# Reshaping a minibinder against an archaeal N-alpha-acetyltransferase

The target is an N-alpha-acetyltransferase from Archaea.

Target sequence: MTFIVREAQREDLSKVIKINREVLPENYPPFYFELHLNQFGKAFLVAEENGEVLGYIMCRVEYDNLYTNPSKVGKRGHIISLAVVESARRRGIGTALMIEAMESMKKFYGAEEYYLEVRVSNEPAIRLYKKLGYSVIKVIPNYYLDGEDAYLMARPA

Starting binder sequence: KSYRELKPKVMRADGYVKELKRIIKENPGITVDEFLEEAIKVAKKYFTEEEVEMIKEFLKEFREKYPEVEDPNEALMAVEAFVMFTIVNN

Predicted structure:
């Protein structure tokens, strides 16, 4: 394996922000990345190869009713942002980031389920999440700024 | 913490965040400083005095560290993250 997955460090944030702006339409201000690194750092991971950051995943844990068991209140592992640079796609990096982040959210933050929002048009991401055991829970109308709907997808931890 | 203990906290935190979203929508042009003052006032309806003090300290630190933030929706993102994990788990 030529890449590794590791916890993000503060010095990675400028590269993470750059990847976010280049790869995703959903762009967060720098303080938002800093907040997640500070509060959920064990579930803020980068994929790196030879000192080059190729992708990241940023997560948090929230207390709420569980999507996978709505009568129960528990810890929801929320995948906020996941991106892999185009030149490094189709190498299993997105899968590795997801698996490691889910393990960290469970181990360190007690997540009882995982969930995310994804554009209904993003077929490659939807296929990845289904292979990882996620199911569509609901459609969130007009979720994205351009008016596109989101699927809310979840799985038990 | 037990389910019975945490469920009321989650419901209060959800109500708090919903009210703050409503304040931004209903007050176009509200500044971040005005929003943060409203966030403290509203917190008193949902949380204990101790929890309100934790929120006040977080908001003070946030404002000091990120004075360049001028969009109340970005300030709301920070408040939501803090409340949904730190306050509910306290």
């Amino acid at each position: 394996m030529t890449f590794i997955v590791r916890e993000a460090q503060r010095e990675d944030l400028s590269k993470v922000i750059k990847i976010n702006r280049e790869v995703l339409p959903e762009n967060y201000p720098p303080f938002y990345f800093e907040l997640h690194l500070n509060q959920f750092g064990k579930a803020f991971l980068v994929a790196e190869e030879n000192g080059e950051v190729l992708g990241y995943i940023m997560c948090r844990v929230e207390y709420d009713n569980l999507y996978t068991n709505p009568s129960k209140v528990g810890k929801r592992g929320h995948i906020i942002s996941l991106a892999v640079v185009e030149s490094a796609r189709r190498r299993g990096i997105g899968t590795a980031l997801m698996i490691e982040a889910m393990e960290s959210m469970k181990k360190f933050y007690g997540a009882e389920e995982y969930y995310l929002e994804v554009r209904v048009s993003n077929e490659p991401a939807i296929r990845l999440y289904k292979k990882l055991g996620y199911s569509v829970i609901k459609v969130i109308p007009n979720y994205y700024l351009d008016g596109e709907d989101a699927y809310l997808m979840a799985r038990p931890a | 913490k037990s389910y019975r203990e945490l469920k009321p906290k989650v419901m209060r935190a959800d109500g708090y965040v919903k009210e703050l979203k409503r304040i931004i929508k209903e007050n176009p042009g509200i500044t971040v400083d005005e929003f943060l003052e409203e966030a403290i006032k509203v917190a008193k309806k949902y949380f204990t005095e101790e929890e309100v003090e934790m929120i006040k300290e977080f908001l003070k630190e946030f404002r000091e560290k990120y004075p360049e933030v001028e969009d109340p929706n970005e300030a709301l993102m920070a408040v939501e993250a803090f409340v949904m994990f730190t306050i509910v788990n306290n």

All structures and effects on binding described here are computational predictions, not laboratory measurements.

## The helical patch around target Phe31 and Leu35

The first mutant combines Y66K and N89L, and predicted affinity falls. In the starting binder, Tyr66 lies against target Phe31 and hydrogen-bonds to target Glu34, while Asn89 rests on target Tyr63. The mutant cannot be placed reliably, so its contacts are unknown. Losing the aromatic ring may be costly, but the two mutations cannot be judged separately. The starting design remains the current lead.

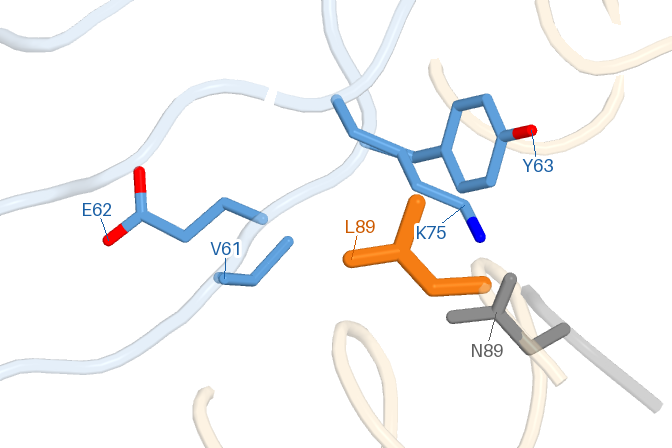
N89L laid onto the earlier design's pose near target Val61, Glu62, Tyr63 and Lys75, with the old side chain gray, the new one orange and target residues blue. In every panel, a dashed line is a polar contact in that particular model; only those that persist from model to model count as bonds in the text.

With K7Y and A78L, the modelled interface deteriorates. In the current lead, Lys7 touches target Val73 and Ala78 sits against target Phe31. No dependable binding geometry emerges for the mutant. Both replacements are bulkier, so crowding is one possible explanation, and neither is kept.

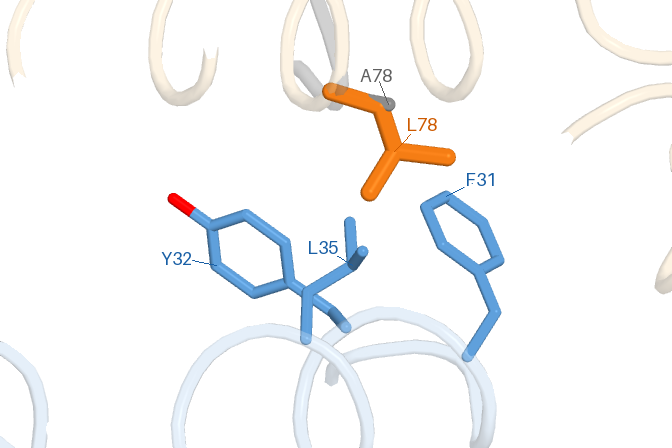
A78L overlaid on the earlier pose, beside target Phe31, Tyr32 and Leu35.

Next come Y3Q and F85M, and predicted affinity rises. Binder Tyr3 touches target Lys72 and Val73 and hydrogen-bonds to the backbone of Ser71, whereas Gln3 finds no lasting partner. At binder position 85, phenylalanine meets only target Phe40, but methionine also reaches Leu35, His36, Gln39 and Arg60. Its flexible chain probably follows this uneven surface better than a rigid ring, although neither mutation is tested alone. Both enter the current lead.

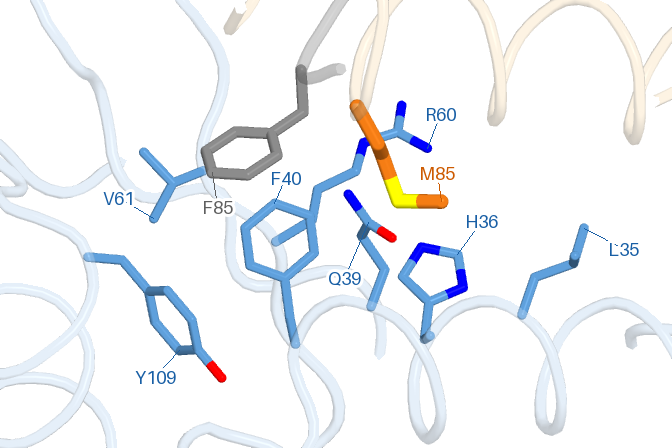
F85M among target Leu35, His36, Gln39, Phe40 and Arg60.

Introducing F62K and A78R makes predicted affinity fall sharply. Binder Phe62 and Ala78 both contact target Phe31 in the current lead, while the mutant's placement is uncertain. Burying a charge without a partner is expensive, so lysine and arginine plausibly make poor neighbours for this ring. The mutant is discarded.

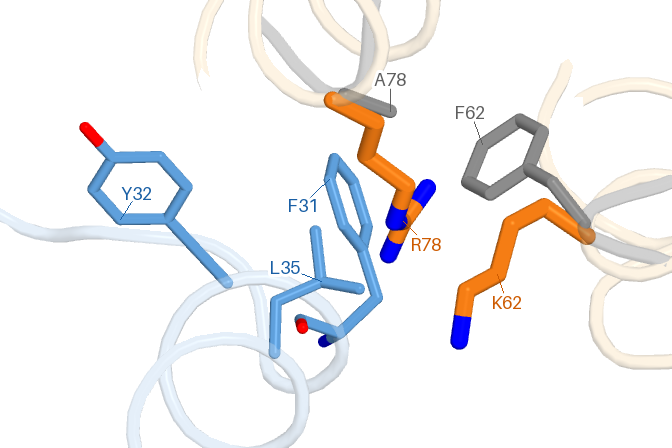
A78R and F62K overlaid on the earlier pose, near target Phe31, Tyr32 and Leu35.

When M85Q is paired with N89K, the modelled interface deteriorates badly. The current lead has Met85 spread across the patch around target Phe40, and Asn89 hydrogen-bonded to the backbone of target Val61 and Tyr63. The mutant gives no trustworthy contacts to compare. Glutamine is about as long as methionine but polar, and lysine adds a charge, so the pair may be too hydrophilic for this surface. Neither is retained.

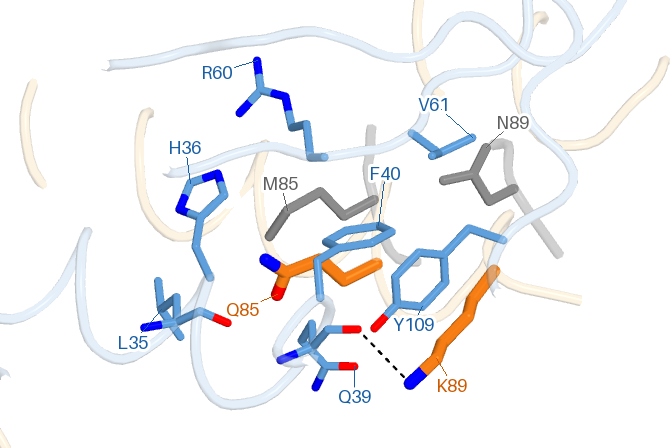
M85Q and N89K, with target Leu35, His36, Phe40, Arg60 and Val61.

## From target Asp64 across to the helical patch

The mutations D14K and A81L bring a large rise in predicted affinity. Binder Asp14 sits close to the similarly negative target Asp64, and lysine turns that likely repulsion into a salt bridge. Binder Ala81 only grazes the target, whereas Leu81 settles against target Leu35, His36 and Arg60. Elsewhere, binder Gln3 picks up target Lys72, and binder Lys65 loses its salt bridge to target Glu34.

Matching a charge and filling a gap could each help, and their shares are unknown. The current lead now carries Y3Q, D14K, A81L and F85M.

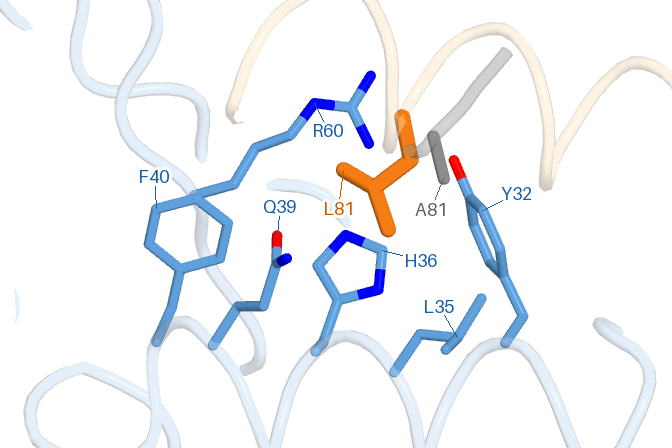
A81L surrounded by target Tyr32, Leu35, His36 and Arg60.

With K14T and Y66E, predicted affinity falls steeply. The mutant has no reliable bound arrangement, so any explanation rests on the old contacts. Threonine cannot replace the salt bridge from binder Lys14 to target Asp64. Glutamate removes the ring that binder Tyr66 lays on target Phe31, and it could repel target Glu34, the tyrosine's hydrogen-bond partner. The current lead stands.

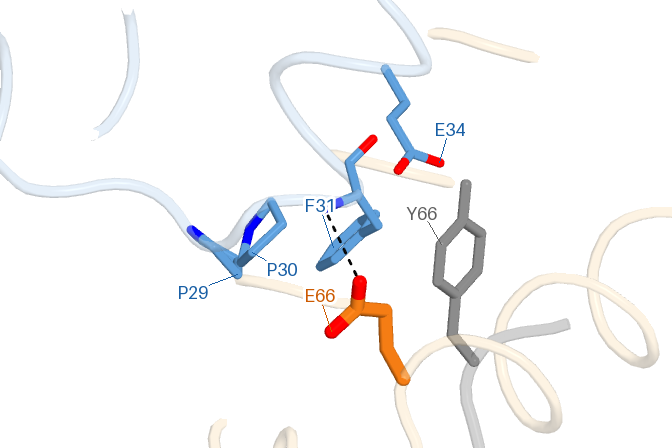
Y66E near target Pro29, Pro30, Phe31 and Glu34.

## The aromatic surface at target Phe40 and Tyr63

A mutant carrying M84S and N89L improves the modelled interface. Binder position 84 is marginal either way: methionine brushes target Tyr63, and serine brushes Glu62. Binder Leu89 keeps the asparagine's contact with target Tyr63 and adds Phe40, suggesting that a nonpolar side chain suits the space between these rings. Binder Phe58 also gains target Leu35, and binder Leu81 gains target Tyr32.

Both mutations join the current lead. N89L also appears in the unsuccessful first mutant, which shows why one poor pairing should not rule out a substitution.

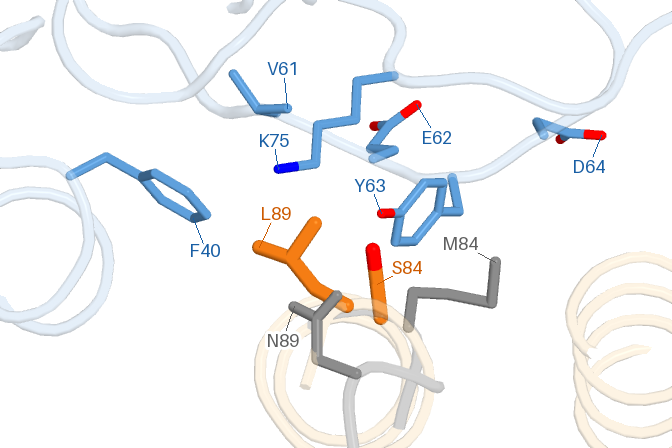
N89L and M84S beside target Phe40, Glu62 and Tyr63.

Q3Y and L81A restore two starting residues, and predicted affinity falls. In the current lead, Gln3 touches target Lys72 and Val73 and hydrogen-bonds to the Val73 backbone; tyrosine keeps only a packing contact with Val73. Binder Ala81 scarcely reaches the surface that leucine covers, formed by target Tyr32, Leu35, His36 and Arg60. Salt bridges appear from binder Lys65 and Glu80 to target Glu34 and Arg60, respectively, but apparently do not compensate. Gln3 and Leu81 stay.

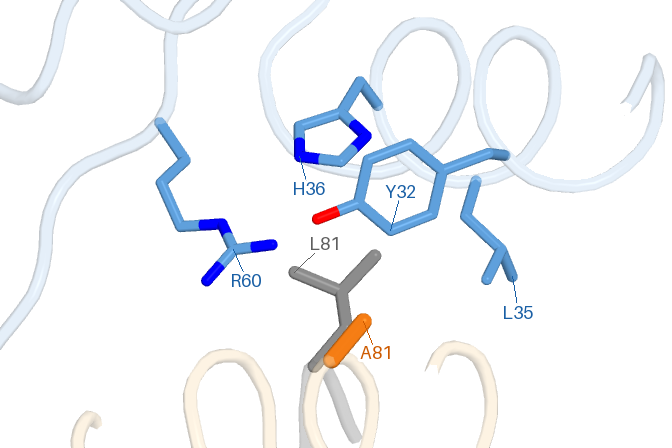
L81A facing target Tyr32, Leu35, His36 and Arg60.

Under A78E and L89I, the modelled interface deteriorates severely. Binder Glu78 keeps the alanine's contact with target Phe31 and adds Leu35, but this puts a charge among nonpolar groups. Binder Ile89 holds target Tyr63 and loses Phe40, perhaps because isoleucine branches closer to the backbone than leucine does. Either change could be responsible, and both are dropped.

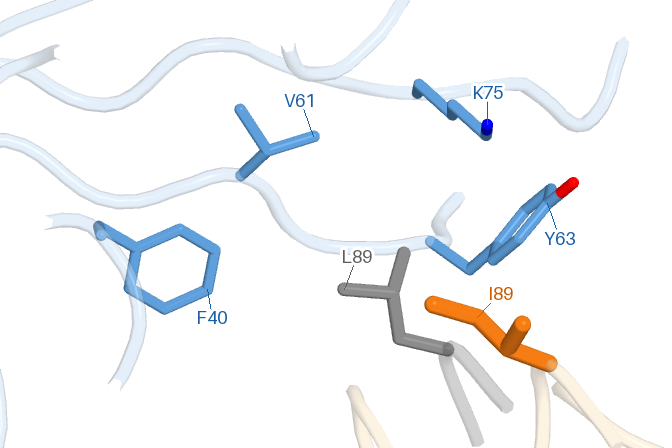
L89I with target Phe40, Val61, Tyr63 and Lys75.

Combining M77F with L89I produces a large fall in predicted affinity. Binder position 77 contacts target Tyr32 as either methionine or phenylalanine, so the ring gains no new partner, and binder Ile89 again misses target Phe40. Binder Phe58, Ala78 and Leu81 also lose contacts with the target's helical patch, hinting at a wider disturbance of the fit. The current lead is unchanged.

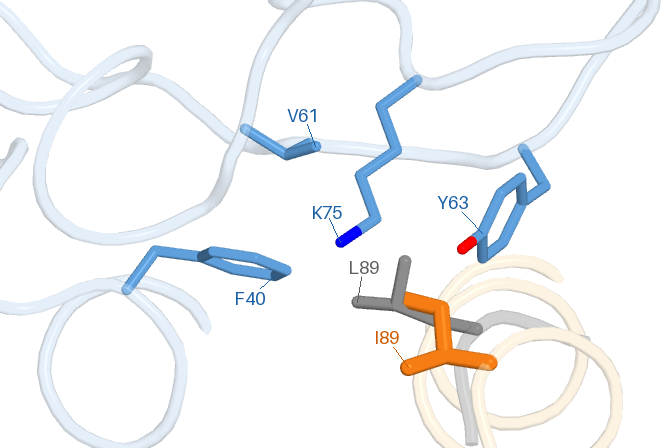
L89I in the mutant containing M77F, near target Phe40 and Tyr63.

The reversions K14D and L89N make the modelled interface deteriorate greatly. Binder Asp14 once more faces target Asp64, with like charges replacing the salt bridge. Binder Asn89 touches target Tyr63 without reaching Phe40. This supports the value of Lys14 and Leu89 as a pair, without ranking them, and both remain.

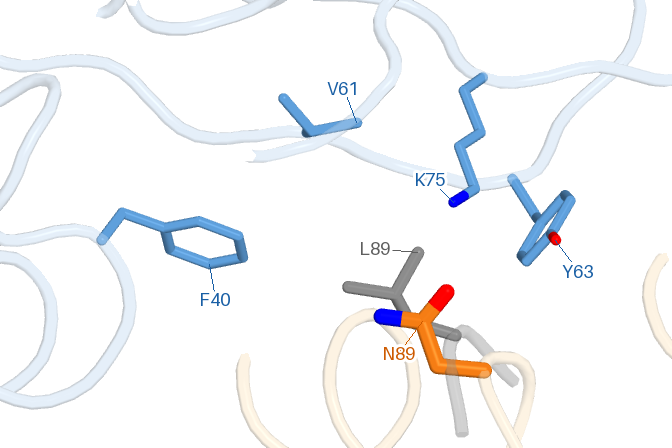
L89N beside target Phe40, Val61 and Tyr63.

For Y66N with L89I, predicted affinity falls a long way. Binder Asn66 still touches target Phe31 but lacks the tyrosine's packing and hydrogen bond with Glu34. Binder Ile89 retains only target Tyr63, and the mutant is set aside. Every mutant containing L89I loses this position's contact with Phe40 and fares much worse, which casts suspicion on isoleucine, though a second mutation is always present.

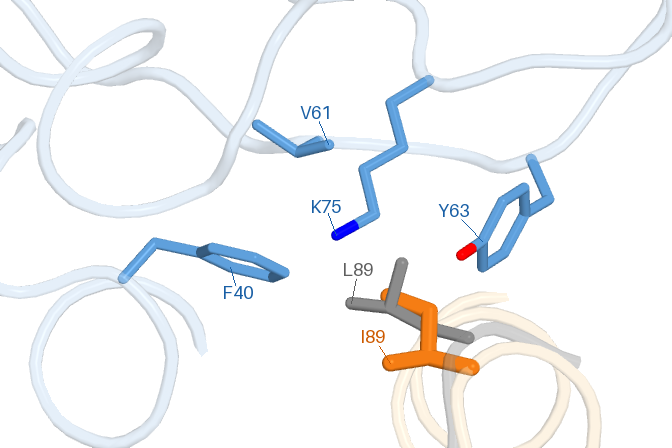
L89I in the mutant containing Y66N, with target Phe40, Tyr63 and Lys75.

## Target Phe31 and Tyr32, and the edge at Val73

F62L and L81V shrink two nonpolar side chains, and the modelled interface deteriorates markedly. Binder Leu62 does not maintain the phenylalanine's contact with target Phe31. Binder Val81 still meets target Leu35 and Arg60, but gives up Tyr32 and His36. Hydrophobic character alone seems insufficient when a side chain cannot span the gap, and the larger residues are kept.

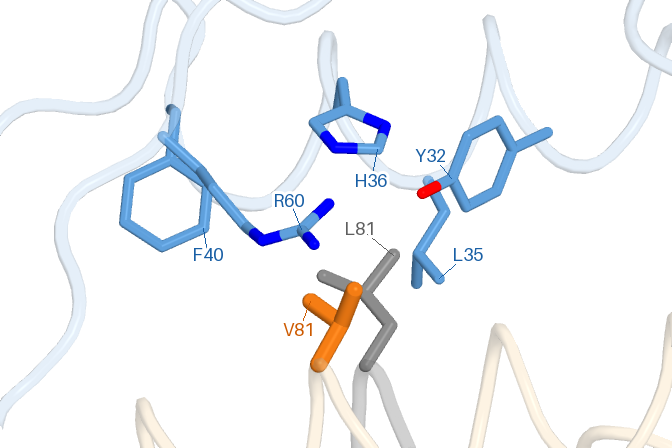
L81V among target Tyr32, Leu35, His36 and Arg60.

After Q3W and F62V, predicted affinity falls heavily. Binder Trp3 leans on target Val73 but loses the glutamine's backbone hydrogen bond and its contact with Lys72. Binder Val62, like leucine before it, has no stable hold on target Phe31. The repeated loss suggests that position 62 benefits from a large ring, although tryptophan may share the blame. Neither mutation goes forward.

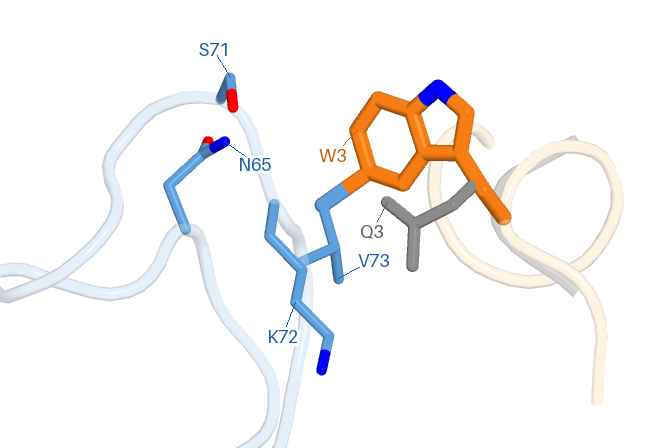
Q3W near target Asn65, Ser71, Lys72 and Val73.

The pair K14N and E74S causes the modelled interface to deteriorate. Short, neutral Asn14 on the binder only skims target Asp64, and the salt bridge disappears. Binder Glu74 lies against target Pro29 and Phe31, whereas serine reaches only Phe31. Lost charge pairing and reduced packing are both plausible causes. The current lead stays in place.

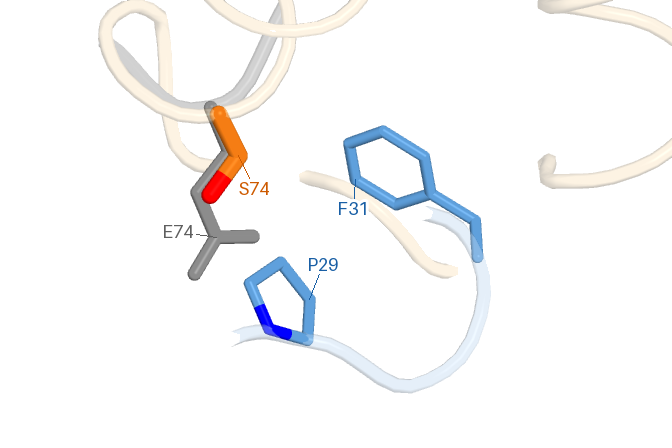
E74S beside target Pro29 and Phe31.

With Q3R and E74D, predicted affinity falls. Binder Arg3 preserves the hydrogen bond to the target Val73 backbone and forms a salt bridge with target Glu112, but it also approaches the positive Lys72. Binder Lys7 loses its hydrogen bond to the target Ser71 backbone. Binder Asp74 keeps the glutamate's partners, target Pro29 and Phe31, so the contacts point tentatively to position 3. The mutant is not adopted.

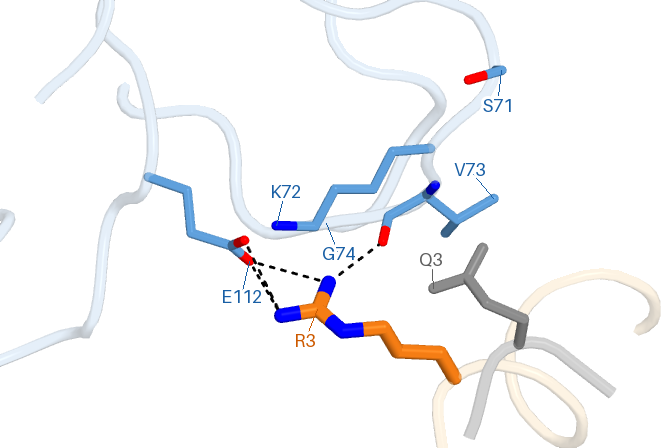
Q3R with target Ser71, Lys72, Val73 and Glu112.

## The whole interface

The best design overall carries Y3Q, D14K, A81L, M84S, F85M and N89L. Its predicted affinity is far higher than that of the starting binder, and its interface is modelled with confidence.

Final binder sequence: KSQRELKPKVMRAKGYVKELKRIIKENPGITVDEFLEEAIKVAKKYFTEEEVEMIKEFLKEFREKYPEVEDPNEALMAVELFVSMTIVLN

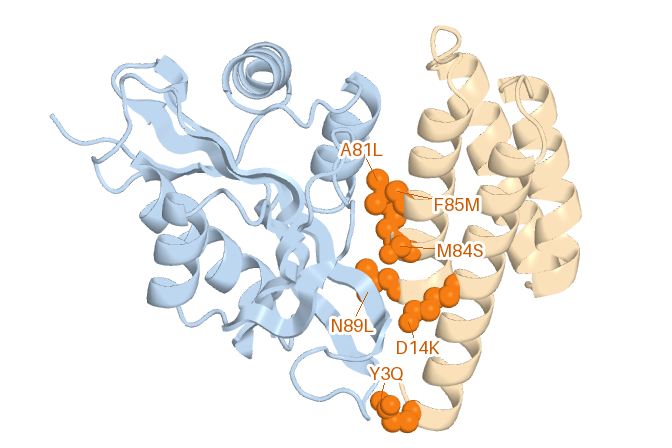
The final complex, with the target pale blue, the binder pale orange and side chains that differ from the start shown as orange spheres.

The predictions favor a well-fitted nonpolar face on the binder's fourth helix, though paired mutations make each individual preference an inference. Leu81 fills the space by target Tyr32, Leu35, His36 and Arg60, flexible Met85 meets target Gln39 and Phe40, and Leu89 spans target Phe40 and Tyr63. Around target Phe31, they favor aromatic Phe62 and Tyr66, small Ala78 and the reach of Glu74, with the tyrosine also bonding to target Glu34. On the binder's first helix, they favor positive Lys14 opposite target Asp64 and neutral, polar Gln3 beside the target Val73 backbone.

The same predictions argue against smaller side chains at binder positions 62 and 81, bulk or charge at 78, loss of the ring at 66, and an acidic or neutral residue at 14. Even a swap as conservative as leucine to isoleucine at 89 appears best avoided.